# Side-chain swaps in an antibody against a HigA antidote protein

A leucine on a loop between helices stands out at this site, met by tyrosine and arginine side chains of the starting antibody. It belongs to the target, a HigA-family addiction module antidote protein from Desulfarculaceae.

Target sequence: MYQKETPHPMHPGHVLLDQYLLPQQETISRLARRMKVPQGMLQRVVNGESPLCRALAHKLAQHYDQPVDYWLRLQVRYDQ

Starting antibody Fv: VH: EVKLQQSGAELVMPGASVKMSCKASGYTFKNSGMHWVKQRPGQGLEWIGAIYPRRGTLSYNQKFKGKATLTVDESSSTAYMQLSSLTSEDSAVYYCARYRLGLDYWGQGTTLTVSS VL: DIVMTQSQKFMSTSVGDRVSVTCKASQNIDGDLAWYQQKPGQSPKALIYSANNRDSGVPDRFTGSGSGTDFTLTISNVQSEDLAKYFCQQYHSKVLTFGGGTKLEIK

The two are predicted to dock like this:
């Protein structure tokens, strides 16, 4: 049974960087402080080195005008 | 690979204007800010300003307001800096650099010489 | 503007040594600090971002540390090719500022 190859979707951390942090010149240190999350954890997610977990998805939903499911689906699509 | 290719050296007279370019490749141009930095011989680095291509958002060091004008052409993935009313103090190497939480890629520099 | 101070303009060391370059911010910048290497005749090259994260391709002998106002770039097992000027730079504010630089000389 063979699956079609498709372009690999962006890591959710790269979506966060490209669409939210960079356009507003936001820093990882400042965002982590505002969301009350560990800076190292946020850095690894933004680097594409760790998954965007449910806890972070809830924090992002509270901080940005996107539902929690938006963030969770980015990770689901990346994991496929 | 990310590459920032800057235009060639300029030799100009005082009072003139010059417009230098920085052509970006290897990434989505609109997703990152483009910053400009001045370095005089034997001196440190001095931030001039930045432009974010997606919205054309501009930020200038107050020292360079009225001296530098930053623009972009998204269709050619090229950033521009114009320097006006040139004096000998403007003789320097000028760098463009991509901003992604710090300046992660730098161009090779454009040398500007303002002759007296 | 946030003033970035590198108190040592010159440092001398030997191959194989460990050296530390310091940088102090005039106010809290959290971890919004980058380090750059500029070899003679070259443009600056990114080394460290977010105070302690190595940029792509940077050897692990380069490490960054610190937060708030006091920051350090440490070069372990110094190599002859590490002859360069090292700059710190903050991006905590929208107006970016650089330290004056520290020239590392290899004996």
């Amino acid at each position: 049974m063979y699956q079609k190859e498709t372009p690999h979707p962006m890591h959710p951390g790269h979506v966060l960087l490209d669409q939210y942090l960079l356009p507003q010149q936001e820093t990882i240190s400042r965002l982590a402080r505002r969301m009350k999350v560990p800076q190292g954890m946020l850095q690894r997610v933004v680097n594409g080195e760790s998954p965007l977990c449910r806890a972070l998805a809830h924090k992002l939903a509270q901080h940005y005008d996107q539902p929690v499911d938006y963030w969770l689906r980015l990770q689901v699509r990346y994991d496929q | 690979e990310v590459k920032l290719q800057q235009s060639g050296a300029e030799l100009v007279m005082p009072g003139a204007s010059v417009k230098m370019s920085c052509k970006a490749s290897g990434y989505t141009f609109k997703n990152s800010g483009m910053h400009w930095v001045k370095q005089r011989p034997g001196q440190g680095l001095e931030w001039i300003g930045a432009i974010y291509p997606r919205r054309g958002t501009l930020s200038y060091n107050q020292k360079f307001k009225g001296k530098a004008t930053l623009t972009v052409d998204e269709s050619s993935s090229t950033a521009y800096m114009q320097l006006s009313s040139l004096t000998s103090e403007d003789s320097a190497v000028y760098y463009c650099a991509r901003y992604r939480l710090g300046l992660d890629y730098w161009g090779q520099g454009t040398t500007l010489t303002v002759s007296s | 503007d946030i003033v970035m101070t590198q108190s040592q303009k010159f440092m001398s060391t030997s191959v194989g040594d460990r050296v530390s370059v310091t940088c102090k911010a005039s106010q809290n910048i959290d971890g919004d600090l980058a380090w750059y290497q500029q070899k003679p005749g070259q443009s600056p090259k990114a080394l460290i971002y977010s105070a302690n994260n190595r940029d792509s391709g940077v050897p692990d002998r380069f490490t960054g540390s610190g937060s708030g106002t006091d920051f350090t770039l440490t070069i372990s097992n110094v190599q002859s090719e590490d002859l360069a000027k090292y700059f710190c730079q903050q991006y905590h504010s929208k107006v970016l500022t650089f330290g004056g630089g520290t020239k590392l000389e290899i004996k």

All structures, and all judgments of whether a swap strengthens, weakens or maintains binding, come from computation rather than measurement. Numbering runs sequentially along each chain shown. Each variant is built on and compared with the template, the best design so far.

## Heavy-chain p.Leu101Ile

Leu101 in CDR-H3 rests against target Leu17 and Ile28. What happens when isoleucine takes its place?

Result: Predicted affinity is about the same, and the template keeps leucine. Ile101 touches Ile28 but not Leu17, while heavy-chain Ser59 gains a hydrogen bond to target Gln25. This hydrophobic patch seems to accept either branching pattern.

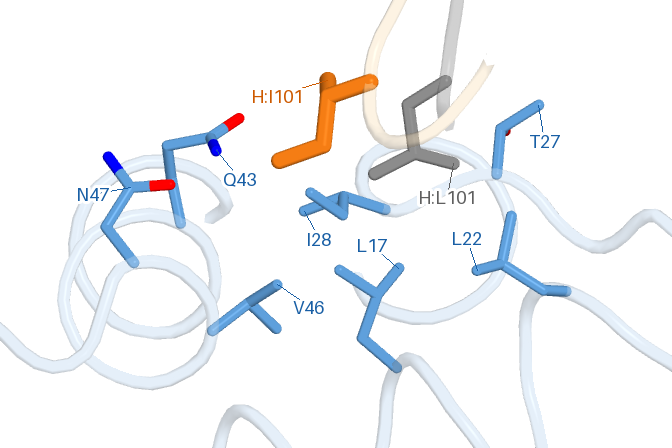
Heavy-chain p.Leu101Ile, with the old side chain gray, the new one orange, and target residues including Leu17 and Ile28 blue. Here and below, any dashes link polar atoms that lie close in one sampled model; the description keeps to bonds found in a majority of the models.

## Heavy-chain p.Tyr99Phe

Tyr99 in CDR-H3 lies against target Leu22. Does removing its hydroxyl matter?

Result: The variant is predicted to bind better and becomes the template. Phe99 keeps the Leu22 contact, and a less polar ring may suit that nonpolar neighbour.

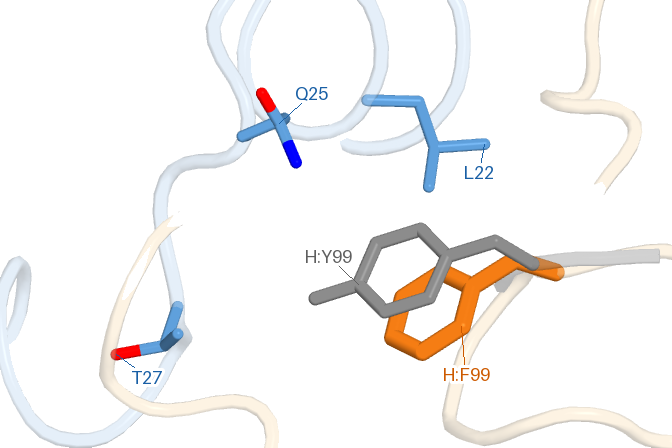
Heavy-chain p.Tyr99Phe with target Leu22, Gln25 and Thr27.

## Light-chain p.Gly31Tyr

Gly31 in CDR-L1 hydrogen-bonds through its backbone to target Ser29. How does a tyrosine fare here?

Result: Predicted affinity rises, and the swap is carried forward. Tyr31 preserves the backbone bond and reaches target Gln39, an added contact that probably helps. Light-chain Tyr49 and Asn53 also gain contacts with target Asn47, while light-chain Tyr91 loses its packing against target Thr27.

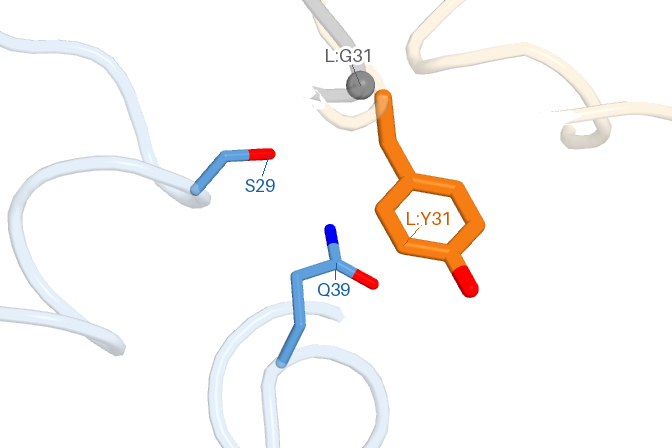
Light-chain p.Gly31Tyr with target Ser29 and Gln39.

## Heavy-chain p.Tyr52Phe

In the current template, Tyr52 of CDR-H2 leans on target Gln25. What does phenylalanine change?

Result: The prediction is roughly level, so tyrosine stays. Phe52 still meets Gln25, suggesting that the hydroxyl contributes little. Elsewhere, heavy-chain Arg100 picks up target Leu17, and light-chain Tyr91 regains target Thr27.

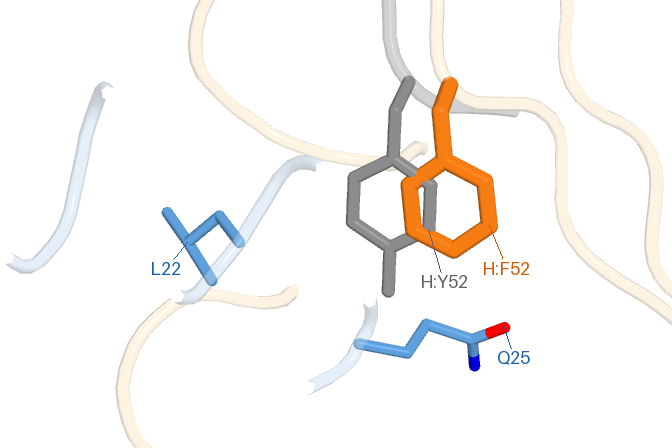
Heavy-chain p.Tyr52Phe with target Leu22 and Gln25.

## Light-chain p.Ser50Lys

Ser50 in CDR-L2 hydrogen-bonds to target Gln43. What follows from putting a long, positive lysine there?

Result: Predicted affinity falls sharply, and serine is retained. The variant cannot be placed reliably on the target, so its contacts are unknown. Lysine's length or charge may be hard to accommodate.

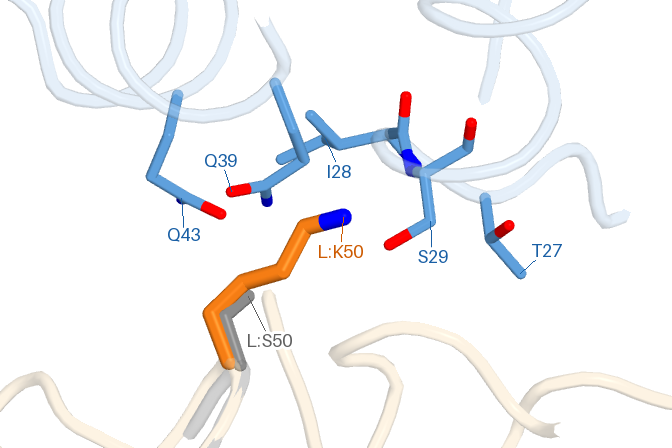
Light-chain p.Ser50Lys laid onto the template's pose, with target residues including Gln39 and Gln43.

## Light-chain p.Tyr49Leu

Framework residue Tyr49 both presses against target Asn47 and hydrogen-bonds to it. How does leucine compare?

Result: This variant comes out far behind in the prediction and is set aside. Leu49 makes no lasting target contact, although heavy-chain Leu101 gains target Ile28 and light-chain Tyr91 gains target Thr27. Leucine probably lacks the reach, as well as the hydroxyl, to engage Asn47.

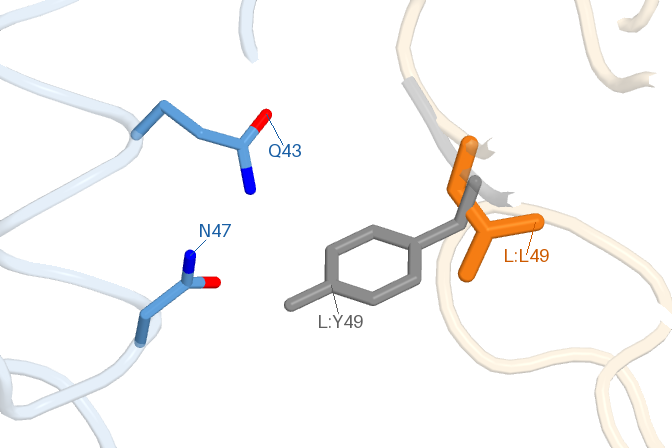
Light-chain p.Tyr49Leu with target Gln43 and Asn47.

## Light-chain p.Asp30Glu

Asp30 in CDR-L1 touches target Ser29 and forms a salt bridge with target Arg33. What does one more methylene group do?

Result: Predicted affinity increases, and Glu30 enters the template. It keeps both interactions and also lies against Arg33. The longer side chain plausibly fits the arginine more closely.

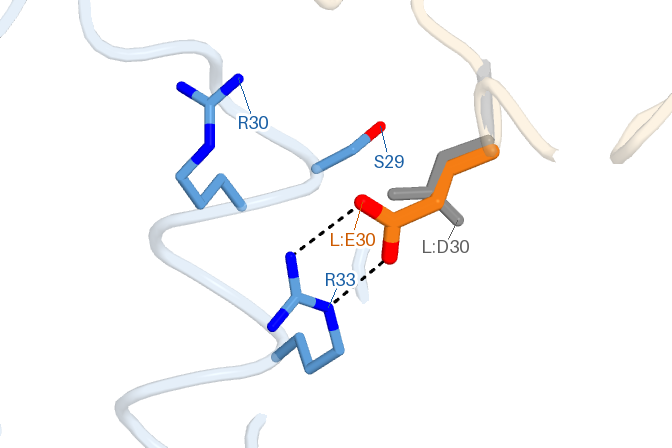
Light-chain p.Asp30Glu with target Ser29, Arg30 and Arg33.

## Heavy-chain p.Thr57Ser

Thr57 in CDR-H2 only grazes target Pro23 and Gln25. What comes of trimming it to serine?

Result: Predicted binding hardly moves, and the template stands. Ser57 has no persistent target contact, and heavy-chain Ser59 loses its hydrogen bond to Gln25. Threonine's methyl group appears to matter little at this edge.

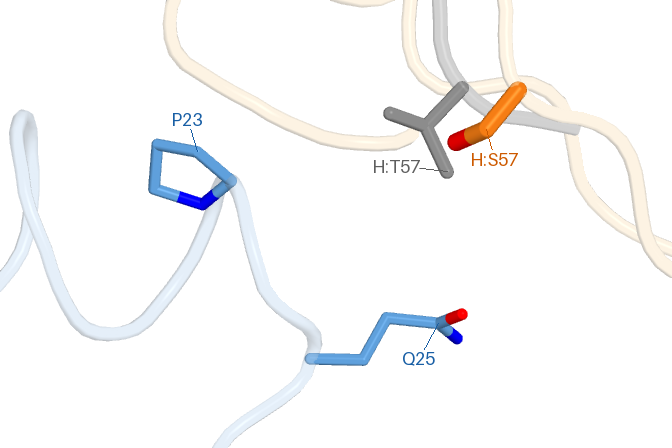
Heavy-chain p.Thr57Ser with target Pro23 and Gln25.

## Heavy-chain p.Leu101Asn

Leu101 in CDR-H3 now rests on target Leu17. How does asparagine, similar in size but polar, perform?

Result: It is predicted to bind far worse, so leucine remains. No trustworthy pose emerges. Since isoleucine is tolerated, the likely problem is a polar amide facing a hydrophobic patch.

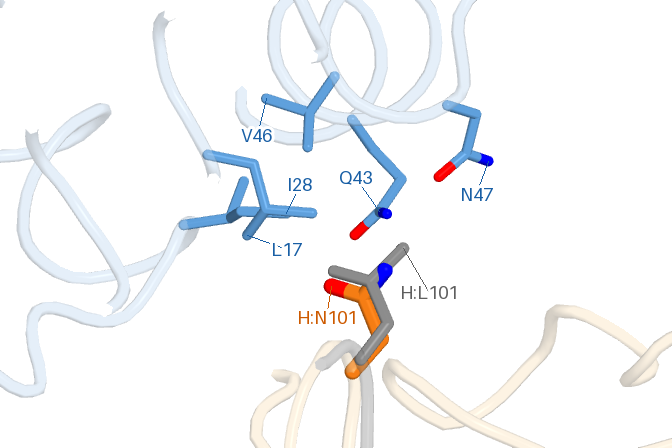
Heavy-chain p.Leu101Asn laid onto the template's pose, with target residues including Leu17, Ile28 and Val46.

## Light-chain p.Lys94Tyr

Lys94 in CDR-L3 lies alongside target Gln25. What is the effect of trading it for tyrosine?

Result: Predicted affinity decreases steeply, and the swap is dropped. Tyr94 still touches Gln25, but heavy-chain Ser59 loses its hydrogen bond to that residue, and heavy-chain Tyr52 shifts from it to target Pro23. The rigid ring may disturb how both chains meet Gln25.

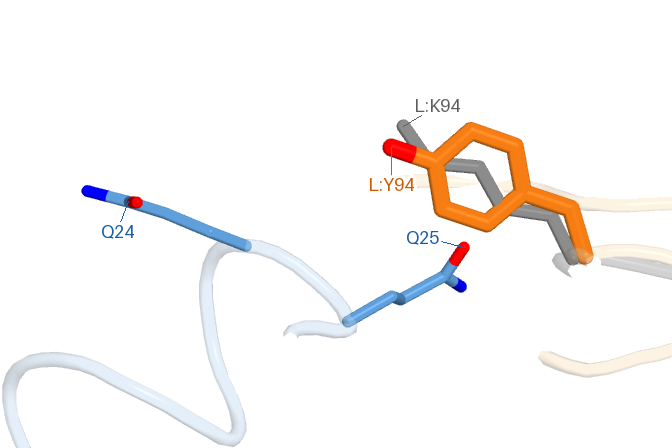
Light-chain p.Lys94Tyr with target Gln24 and Gln25.

## Light-chain p.Ser50Arg

Ser50 in CDR-L2 still hydrogen-bonds to target Gln43. Where does arginine rank against it?

Result: Arginine comes out behind in the prediction, leaving the template unchanged. Yet it hydrogen-bonds to target Ser29, Gln39 and Gln43 and rests against target Ile28 and Gln43, while the heavy chain gains contacts with target Leu17, Asp18 and Gln19.

Meanwhile, heavy-chain Leu101 and light-chain Tyr49 and Asn53 lose their packing. As may be true of lysine, a long, positive side chain seems to unsettle its neighbours.

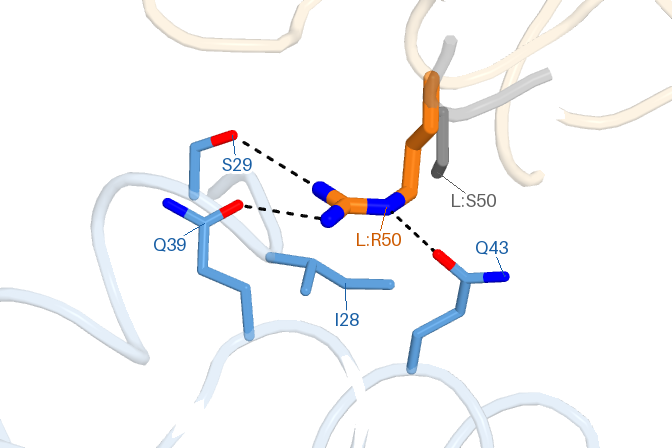
Light-chain p.Ser50Arg with target Ile28, Ser29, Gln39 and Gln43.

## Light-chain p.Asp32Ser

Asp32 in CDR-L1 sits against target Thr27 and hydrogen-bonds to both it and target Ser29. What happens with serine?

Result: Predicted affinity falls a long way, and aspartate stays. The modelled complex is too uncertain to read. Short, neutral serine probably cannot span these residues as a carboxylate does.

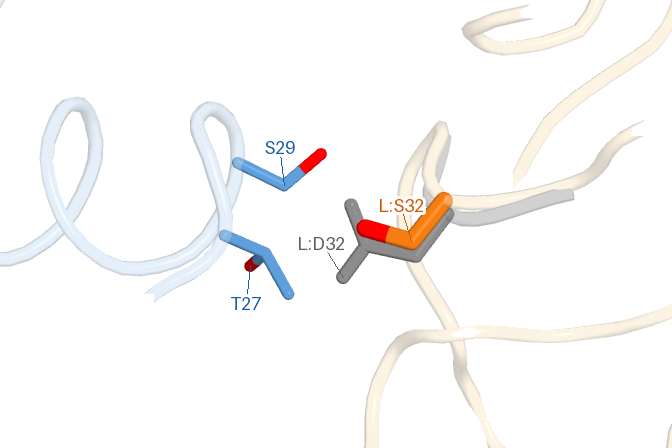
Light-chain p.Asp32Ser laid onto the template's pose, with target Thr27 and Ser29.

## Light-chain p.Leu96Asn

Leu96 in CDR-L3 has no consistent contact with the target. Does asparagine make a difference?

Result: The variant comes out ahead in the prediction and becomes the template. Asn96 makes no consistent contact either. On the heavy chain, Asn31 gains a hydrogen bond to target Asp18, and Arg54 bonds to that residue's backbone and touches target Gln19. The effect may be indirect, since local contacts do not explain it.

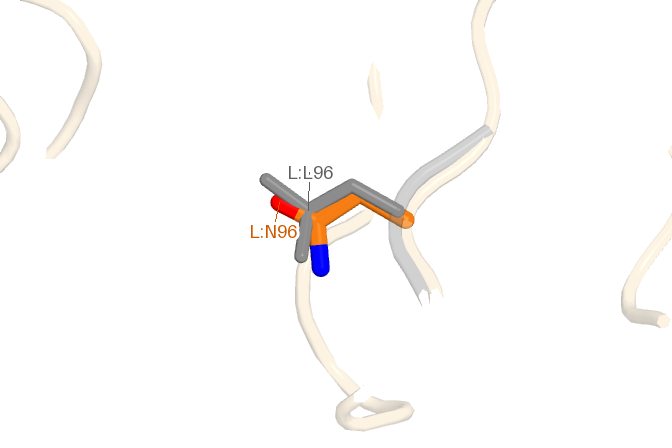
Light-chain p.Leu96Asn, with no target residue near enough to be drawn.

## Light-chain p.Tyr91Glu

Tyr91 in CDR-L3 just brushes target Thr27. How does glutamate do in its place?

Result: The variant is predicted to bind much worse and is discarded. It has no dependable pose, and tyrosine's faint contact does not explain the loss. The ring may support neighbouring loops, or the added charge may be unfavorable.

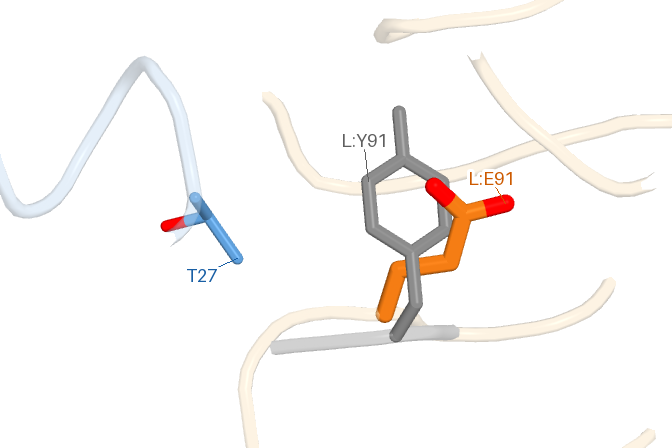
Light-chain p.Tyr91Glu with target Thr27.

## Light-chain p.Glu30Tyr

Glu30 in CDR-L1 contacts target Ser29 and Arg33, forming a salt bridge with the latter. What happens with an uncharged tyrosine?

Result: Predicted affinity holds about steady, and glutamate is kept. Tyr30 touches both residues and replaces the salt bridge with a hydrogen bond. Taken with the aspartate comparison, this suggests that lying against Arg33 matters more than charge.

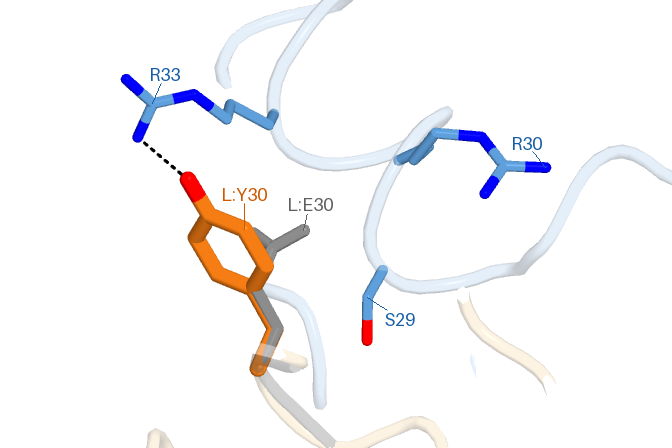
Light-chain p.Glu30Tyr with target Ser29, Arg30 and Arg33.

## The final template

The best design combines heavy-chain p.Tyr99Phe with light-chain p.Asp30Glu, p.Gly31Tyr and p.Leu96Asn. It is predicted to bind far better than the start, and its interface is modelled with confidence.

Final sequence: VH: EVKLQQSGAELVMPGASVKMSCKASGYTFKNSGMHWVKQRPGQGLEWIGAIYPRRGTLSYNQKFKGKATLTVDESSSTAYMQLSSLTSEDSAVYYCARFRLGLDYWGQGTTLTVSS VL: DIVMTQSQKFMSTSVGDRVSVTCKASQNIEYDLAWYQQKPGQSPKALIYSANNRDSGVPDRFTGSGSGTDFTLTISNVQSEDLAKYFCQQYHSKVNTFGGGTKLEIK

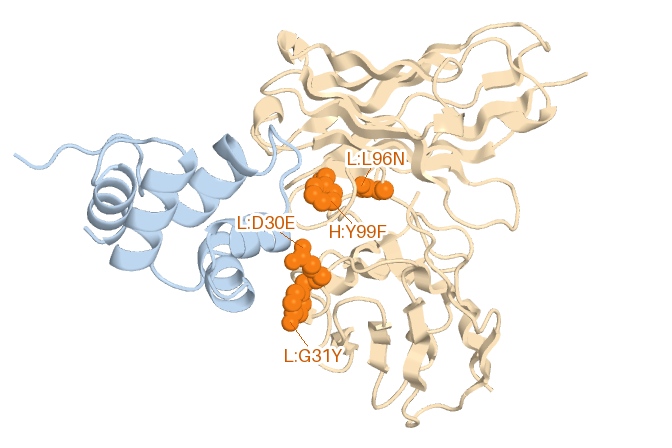
The whole final complex, with the target pale blue, the binder pale orange and side chains that differ from the start as orange spheres.

## What this target wants

On the heavy chain, the predictions favor nonpolar side chains facing the target's leucines: phenylalanine at 99 against Leu22, and leucine or isoleucine at 101 by Leu17 and Ile28. Heavy-chain Arg100 forms a salt bridge with target Asp18 but is never varied. Heavy-chain positions 52 and 57 tolerate conservative trimming.

On the light chain, they favor Asp32 bridging target Thr27 and Ser29, Tyr49 engaging target Asn47, and small Ser50 at target Gln43. They also prefer light-chain Tyr31 reaching target Gln39, glutamate or tyrosine at light-chain 30 against target Arg33, and, for unclear reasons, light-chain Asn96.

The predictions argue against polar asparagine at heavy-chain 101 and, on the light chain, against serine at 32, leucine at 49, long positive side chains at 50, glutamate at 91 and tyrosine at 94.